# Shaping a minibinder against Cmr5

A lone phenylalanine is the only aromatic residue in a mostly helical patch of alanines, leucines and polar side chains on Cmr5, a type III-B CRISPR module-associated protein from Thermus. This patch was the site for a 92-residue minibinder.

Target sequence: MRTRSQLWAQGAYERVKEAAQKGGTWAEDYQTMALKFPVLVRQAGLAQALAFVDSRGKEAHKRFLDDLAQVLGRKGGRELAEEALRAELLLYLRLTREVLQASGWFKRFAQALIEGAS

Starting binder: DDEILRELFDFVESPLGREFFERYAGVERVKEVVRVLLKEFEREKEKAGGSASSLEVLERAYRKVARENPSISRAEVRLVYNQMFPYFALND

Structure prediction before any mutation:
Amino acid sequence: MRTRSQLWAQGAYERVKEAAQKGGTWAEDYQTMALKFPVLVRQAGLAQALAFVDSRGKEAHKRFLDDLAQVLGRKGGRELAEEALRAELLLYLRLTREVLQASGWFKRFAQALIEGAS
Amino acid sequence: DDEILRELFDFVESPLGREFFERYAGVERVKEVVRVLLKEFEREKEKAGGSASSLEVLERAYRKVARENPSISRAEVRLVYNQMFPYFALND
């Protein structure tokens, strides 16, 4: 049985690879969010980082959030954002750790697989 | 800046934003604190003369507003700073 982190890495890899295949400015926008999202969580907090990305006008940013949420076993980014808004402290801290771990895989694969990260 | 203000206020007015901010001071108070913090951001940006990043300037503004505005609580300033941070960080 693979570890949870191995499952998240596989899920992130598959999704970032698909995003890379779209190419162009769409893939660059996806990459930008993947690279920056961990620091948004660390600095602004989980709930505000999730809500920020959920409210973005760029489709690629929202797709990144949906991809991350699905790797974590949620339906999409909106559901994850609502969960974080309503979570009690212990769940909130656990979600924060899980989101940071999974988004770290997205960041690493976005750097490796998406052209344009200068 | 007008784009950042528009996006911030659109979020604050959204269903998610309203649910989040009604727990604290409400939407109109949040907007008021955003304007105060942005005004201080512009002052600190002028002082920096290009020698500091926008995120560094925002943090300086945050600290000054927190210190010098007794009518705005630390919790209110922190809440608003946390909301503004992603808009500046994403565009950095």
């Amino acid at each position: 049985m693979r570890t949870r982190s191995q499952l998240w890495a596989q899920g992130a890899y598959e999704r970032v690879k698909e995003a890379a295949q779209k190419g162009g400015t769409w893939a660059e926008d996806y990459q930008t969010m993947a690279l920056k999202f961990p620091v948004l969580v660390r600095q602004a907090g989980l709930a505000q980082a999730l809500a920020f990305v959920d409210s973005r006008g760029k489709e690629a940013h929202k797709r990144f959030l949906d991809d991350l949420a699905q790797v974590l076993g949620r339906k999409g980014g909106r559901e994850l954002a609502e969960e974080a808004l309503r979570a009690e402290l212990l769940l909130y801290l656990r979600l924060t750790r899980e989101v940071l771990q999974a988004s770290g895989w997205f960041k690493r694969f976005a750097q490796a697989l998406i052209e344009g990260a200068s | 800046d007008d784009e950042i203000l528009r996006e911030l206020f659109d979020f604050v007015e959204s269903p998610l934003g309203r649910e989040f901010f009604e727990r604290y001071a409400g939407v109109e108070r949040v907007k008021e604190v955003v304007r105060v913090l942005l005004k201080e951001f512009e002052r600190e940006k002028e002082k920096a003369g290009g020698s500091a990043s926008s995120l560094e300037v925002l943090e300086r503004a945050y600290r000054k507003v927190a210190r010098e505005n007794p009518s705005i609580s630390r919790a209110e300033v922190r809440l608003v700073y946390n909301q503004m941070f992603p808009y500046f960080a994403l565009n950095d």

All structures and effects described here came from computation, not from experiment. Each candidate added mutations to the working design, the best binder so far, and was compared with it. The starting binder had no reliable docked position.

## 1. E7→D

Binder E7, in helix 1, had no dependable contacts. Shortening it to aspartate weakened the modelled interaction, and the mutation was dropped. The binder still did not dock reliably, so no contact explained the loss.

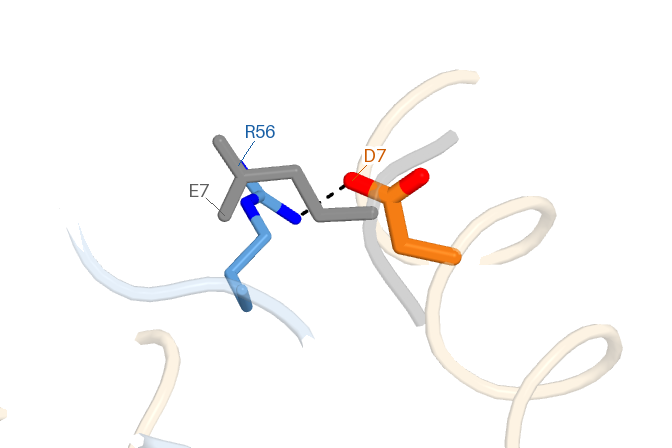
E7→D is shown near target R56, with the old side chain gray, the new one orange and target residues blue. Dashes in these pictures mark polar contacts in a single prediction; the text goes by what most predictions agree on, which may be fewer bonds.

## 2. N82→I

Binder N82, in helix 5, likewise had no known partner. With isoleucine there, the modelled interaction became weaker. Docking remained uncertain, leaving the cause unknown, and asparagine stayed.

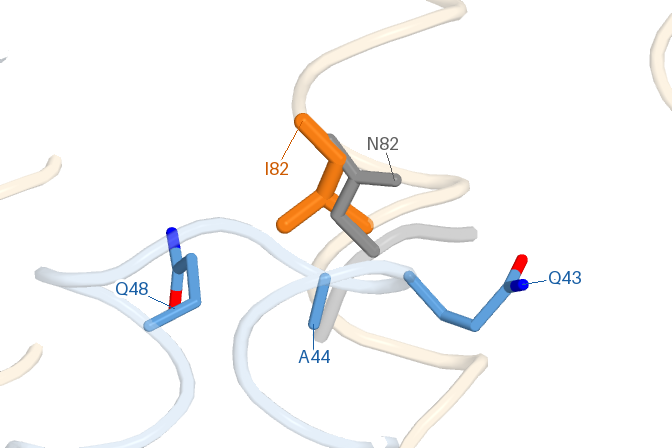
N82→I is shown with target Q43, A44 and Q48.

## 3. R23→E, N82→Y and N91→W

These mutations reversed a charge in helix 2 and added two rings to helix 5, all at positions without established contacts. The candidate had a weaker modelled interaction and was discarded. It offered no trustworthy geometry to interpret.

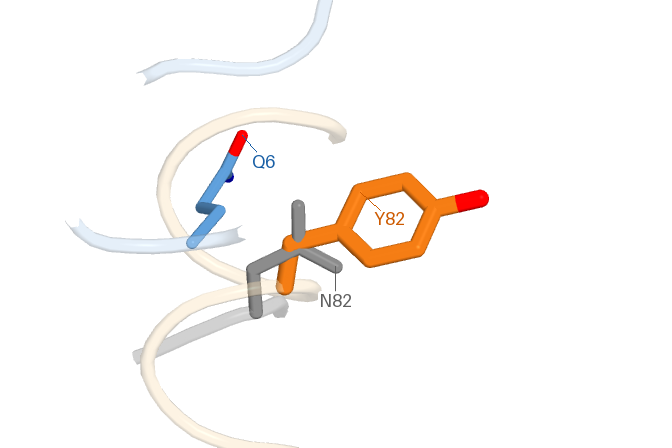
N82→Y is shown near target Q6, with the old binder overlaid on the new pose.

## 4. D1→S, G17→A and P86→L

Binder D1 lay at the N-terminus, G17 in helix 2 and P86 in helix 5, none with a defined partner. The modelled interaction grew far stronger, and this became the working design.

The binder now docked, with L86 nestled against target L40, A44, Q48, A49 and F52. A17 grazed target A51, and S1 made no lasting contact. Leucine plausibly filled a hydrophobic hollow, while replacing glycine and proline may have steadied both helices. The three contributions could not be separated.

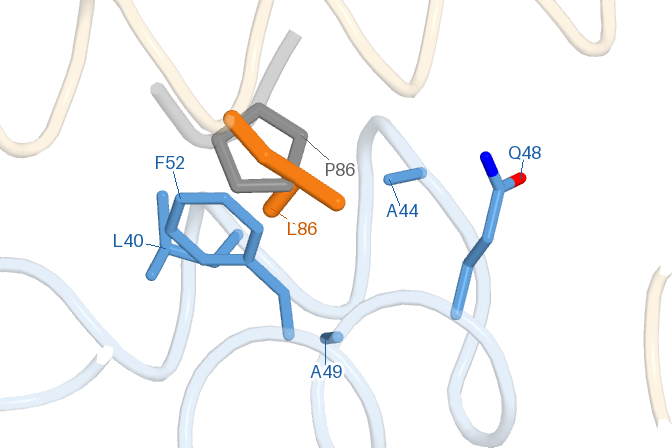
P86→L is shown among target L40, A44, Q48, A49 and F52.

## 5. F85→M

In helix 5, binder F85 rested on target L40 and Q43. Methionine gave a weaker modelled interaction and was not kept. It reached target Q43 and A44 but left L40. Despite new contacts elsewhere, a flexible chain probably covered this surface less well than a flat ring.

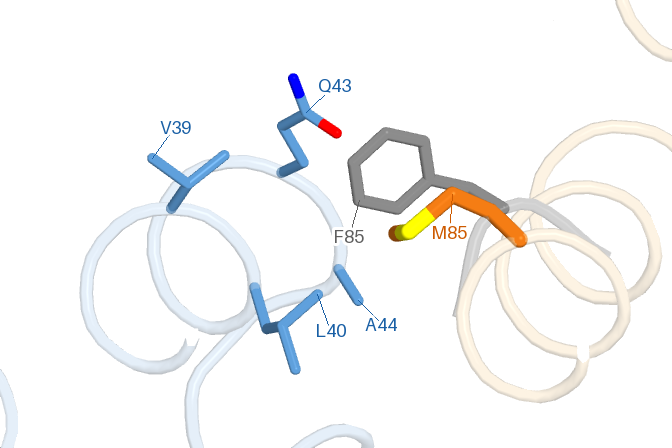
F85→M is shown with target V39, L40, Q43 and A44.

## 6. F11→W, P15→Q and Y81→N

Binder F11, in helix 1, lay against target A51, F52 and R56. P15 had no steady partner, and Y81 brushed target Q43. Together the mutations weakened the modelled interaction sharply and were rejected.

W11 kept the old contacts and added target S55, while Q15 and N81 held none. The contacts did not explain so large a loss, though the bulkier ring or altered binder folding may have contributed.

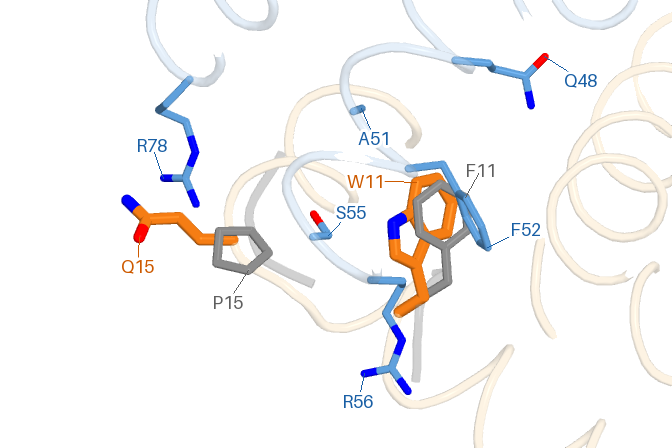
F11→W and P15→Q are shown with target Q48, A51, F52, S55, R56 and R78.

## 7. F20→Y

The ring of binder F20, in helix 2, covered target A47, Q48 and L85. Adding a hydroxyl left the modelled interaction about the same, so phenylalanine stayed. Tyrosine touched the same three residues, suggesting that the shared ring did the work.

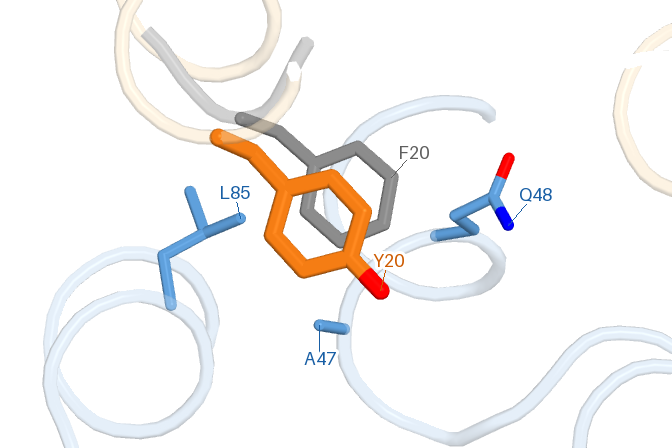
F20→Y is shown against target A47, Q48 and L85.

## 8. E7→A, R23→E and E42→L

Binder E7 formed a salt bridge with target R56. Binder R23 leaned on target L85 and hydrogen-bonded to its backbone, while E42, in helix 3, had no steady partner. A much weaker modelled interaction ruled this candidate out.

A7 only skimmed target R56, and neither E23 nor L42 held a contact. Alanine cannot pair with a charge, and glutamate cannot donate a hydrogen bond to a backbone carbonyl, so two lost polar links were the likely cost.

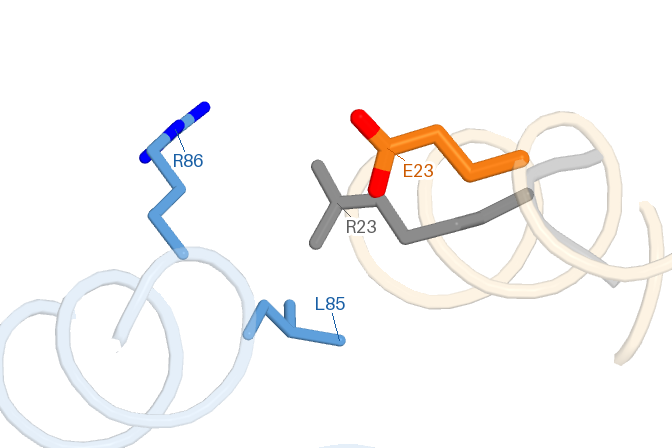
R23→E is shown near target L85 and R86.

## 9. D10→W, L16→R and F20→S

Binder D10 grazed target R56. In helix 2, L16 lay against target D54, R78 and E82, and F20 covered target A47, Q48 and L85. The modelled interaction weakened greatly, and the working design stood.

W10 reached target S55 and R56. R16 formed salt bridges with target D54 and E82 but came close to the positive target R78, while S20 scarcely reached target L85. Repulsion and the missing ring may have outweighed the new charge pairs.

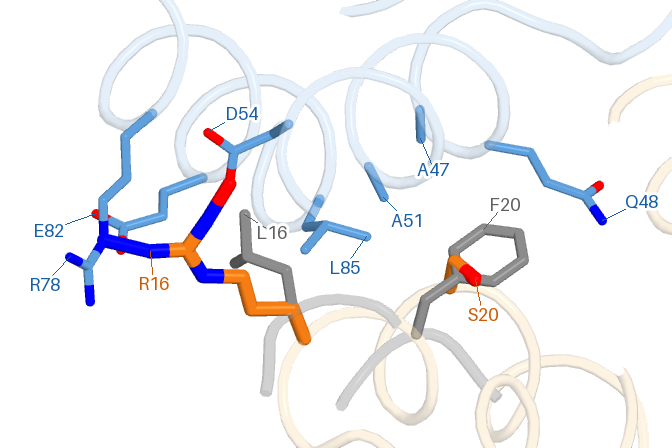
L16→R and F20→S are shown with target A47, Q48, A51, D54, R78, E82 and L85.

## 10. F11→V, L79→F and F85→Y

Binder F11 touched target A51, F52 and R56, and F85 touched target L40 and Q43. In helix 5, the backbone of binder L79 hydrogen-bonded to target Q48. This combination was far weaker in its modelled interaction and was set aside.

F79 kept the bond and added packing on target Q48, but V11 lost target A51 and Y85 lost target L40. Thinner hydrophobic coverage at those two spots was a plausible cause.

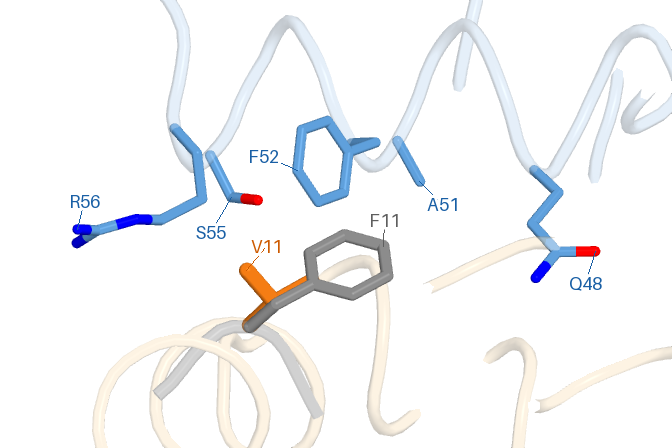
F11→V is shown with target Q48, A51, F52, S55 and R56.

## 11. D10→Y, L16→N and A89→E

Binder D10 lightly met target R56, L16 lay on target D54, R78 and E82, and the backbone of A89 bonded to target K36. The modelled interaction again became much weaker, and nothing was retained.

Y10 found no steady partner, while E89 kept the backbone bond and touched target L40. N16 traded its packing for a hydrogen bond to target D54. That trade may have hurt, as may placing a charge beside a leucine.

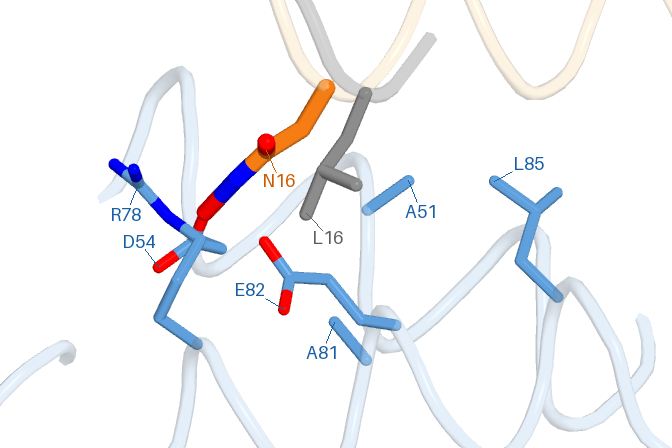
L16→N is shown with target A51, D54, R78, A81, E82 and L85.

## 12. L16→Y, F85→W and A89→Y

Rings were placed at binder L16, which touched target D54, R78 and E82, at F85, on target L40 and Q43, and at A89, bonded to target K36. The modelled interaction hardly changed, and the working design was kept.

Y16 added target A81 and hydrogen bonds to target R78. W85 lay on target V39 and Q43, while Y89 covered target K36, V39 and L40. However, binder L86 lost target Q48 and A49, so gains at the rim may have been offset in the center.

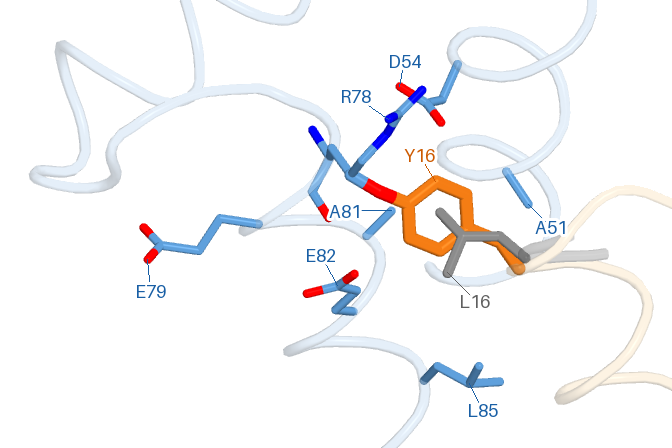
L16→Y is shown with target A51, D54, R78, E79, A81, E82 and L85.

## 13. E7→D, E19→R and N82→G

Binder E7 paired with target R56, and N82 rested on target A44. Binder E19, in helix 2, touched target L85 and paired with target R86. These mutations strengthened the modelled interaction, and all three entered the working design.

R19 now formed a salt bridge with target E82. D7 bonded through its backbone to target R56, and G82 lightly met target Q43, A44 and Q48. Binder F11 and L16 gained packing, although F11 left target R56. The new charge pair and reduced bulk may have allowed closer seating. E7→D alone had weakened the modelled interaction of the starting binder, but its share here was unknown.

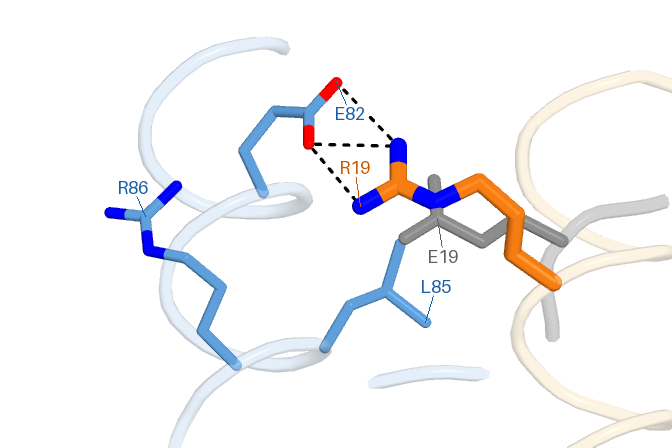
E19→R is shown with target E82, L85 and R86.

## 14. F20→R, Q83→W and L86→I

Binder F20 covered target A47, Q48 and L85, the backbone of Q83 bonded to target Q48, and L86 occupied the hollow beside target F52. The modelled interaction came out far weaker, so the candidate was abandoned.

I86 preserved leucine's contacts. R20 retained only target L85, and W83 met target F52 but lost the backbone bond. Binder F11 and F21 also left target Q48, which pointed to disruption around that glutamine as a likely cause.

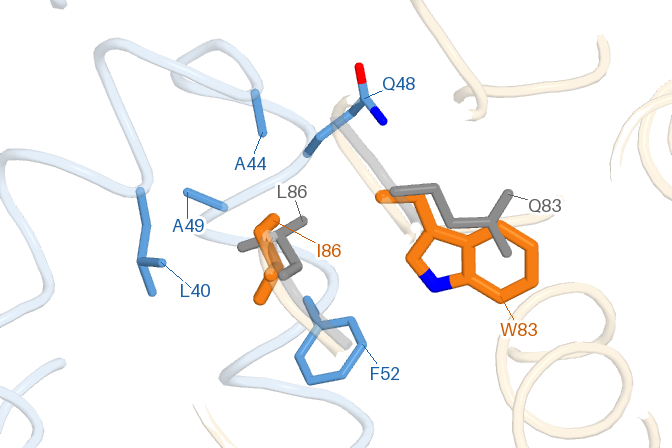
L86→I and Q83→W are shown with target L40, A44, Q48, A49 and F52.

## 15. Q83→A

Binder Q83, in helix 5, held target Q48 through its backbone. Trimming it to alanine made the modelled interaction stronger, and the mutation was carried forward. The bond survived, and binder Y87 gained packing on target F52. A small, helix-favoring side chain probably let its neighbors settle closer.

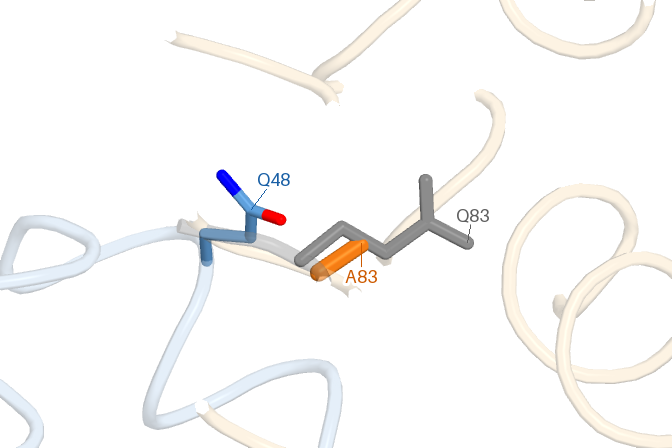
Q83→A is shown beside target Q48.

## 16. L16→F

Binder L16 now touched target A51, D54, R78 and L85. Phenylalanine made no appreciable difference to the modelled interaction, so leucine remained. The ring added target A81 and E82, but binder R19 came near the like-charged target R86, possibly cancelling any benefit.

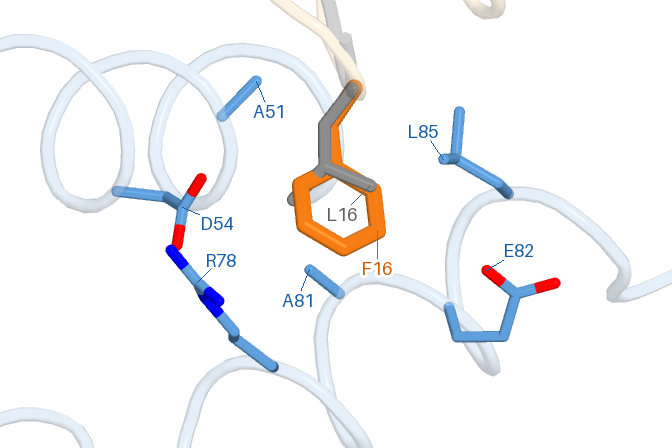
L16→F is shown with target A51, D54, R78, A81, E82 and L85.

## The resulting design

Candidate 15 was best overall, with a confidently predicted interface and a far stronger modelled interaction than the start. It carried D1→S, E7→D, G17→A, E19→R, N82→G, Q83→A and P86→L.

Final binder: SDEILRDLFDFVESPLARRFFERYAGVERVKEVVRVLLKEFEREKEKAGGSASSLEVLERAYRKVARENPSISRAEVRLVYGAMFLYFALND

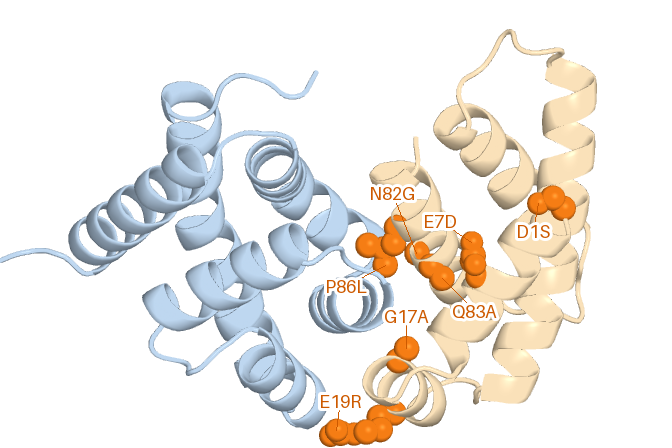
The final complex shows the target in pale blue, the binder in pale orange and side chains that differ from the start as orange spheres.

## What this target wants

The predictions favored a hydrophobic center, with binder L86 among target L40, A44, Q48, A49 and F52, flanked by binder F11, F85, Y87 and L90. They favored a ring at binder position 20, over target A47, Q48 and L85, and leucine or an aromatic residue at 16. Small residues at binder positions 82 and 83 suited the close approach to target Q48, which bonded to the backbone of binder L79 and A83.

Around the rim, the final model paired binder D7 with target R56 and binder R19 with target E82. Binder R23 bonded to the backbone of target L85, and binder R78 to target Q43.

The predictions disfavored methionine at binder position 85. More tentatively, since these changes came in groups, they argued against small polar or charged residues at 16 and 20, an acid at 23, and bulk at 83. Extra contacts alone did not ensure stronger predicted binding.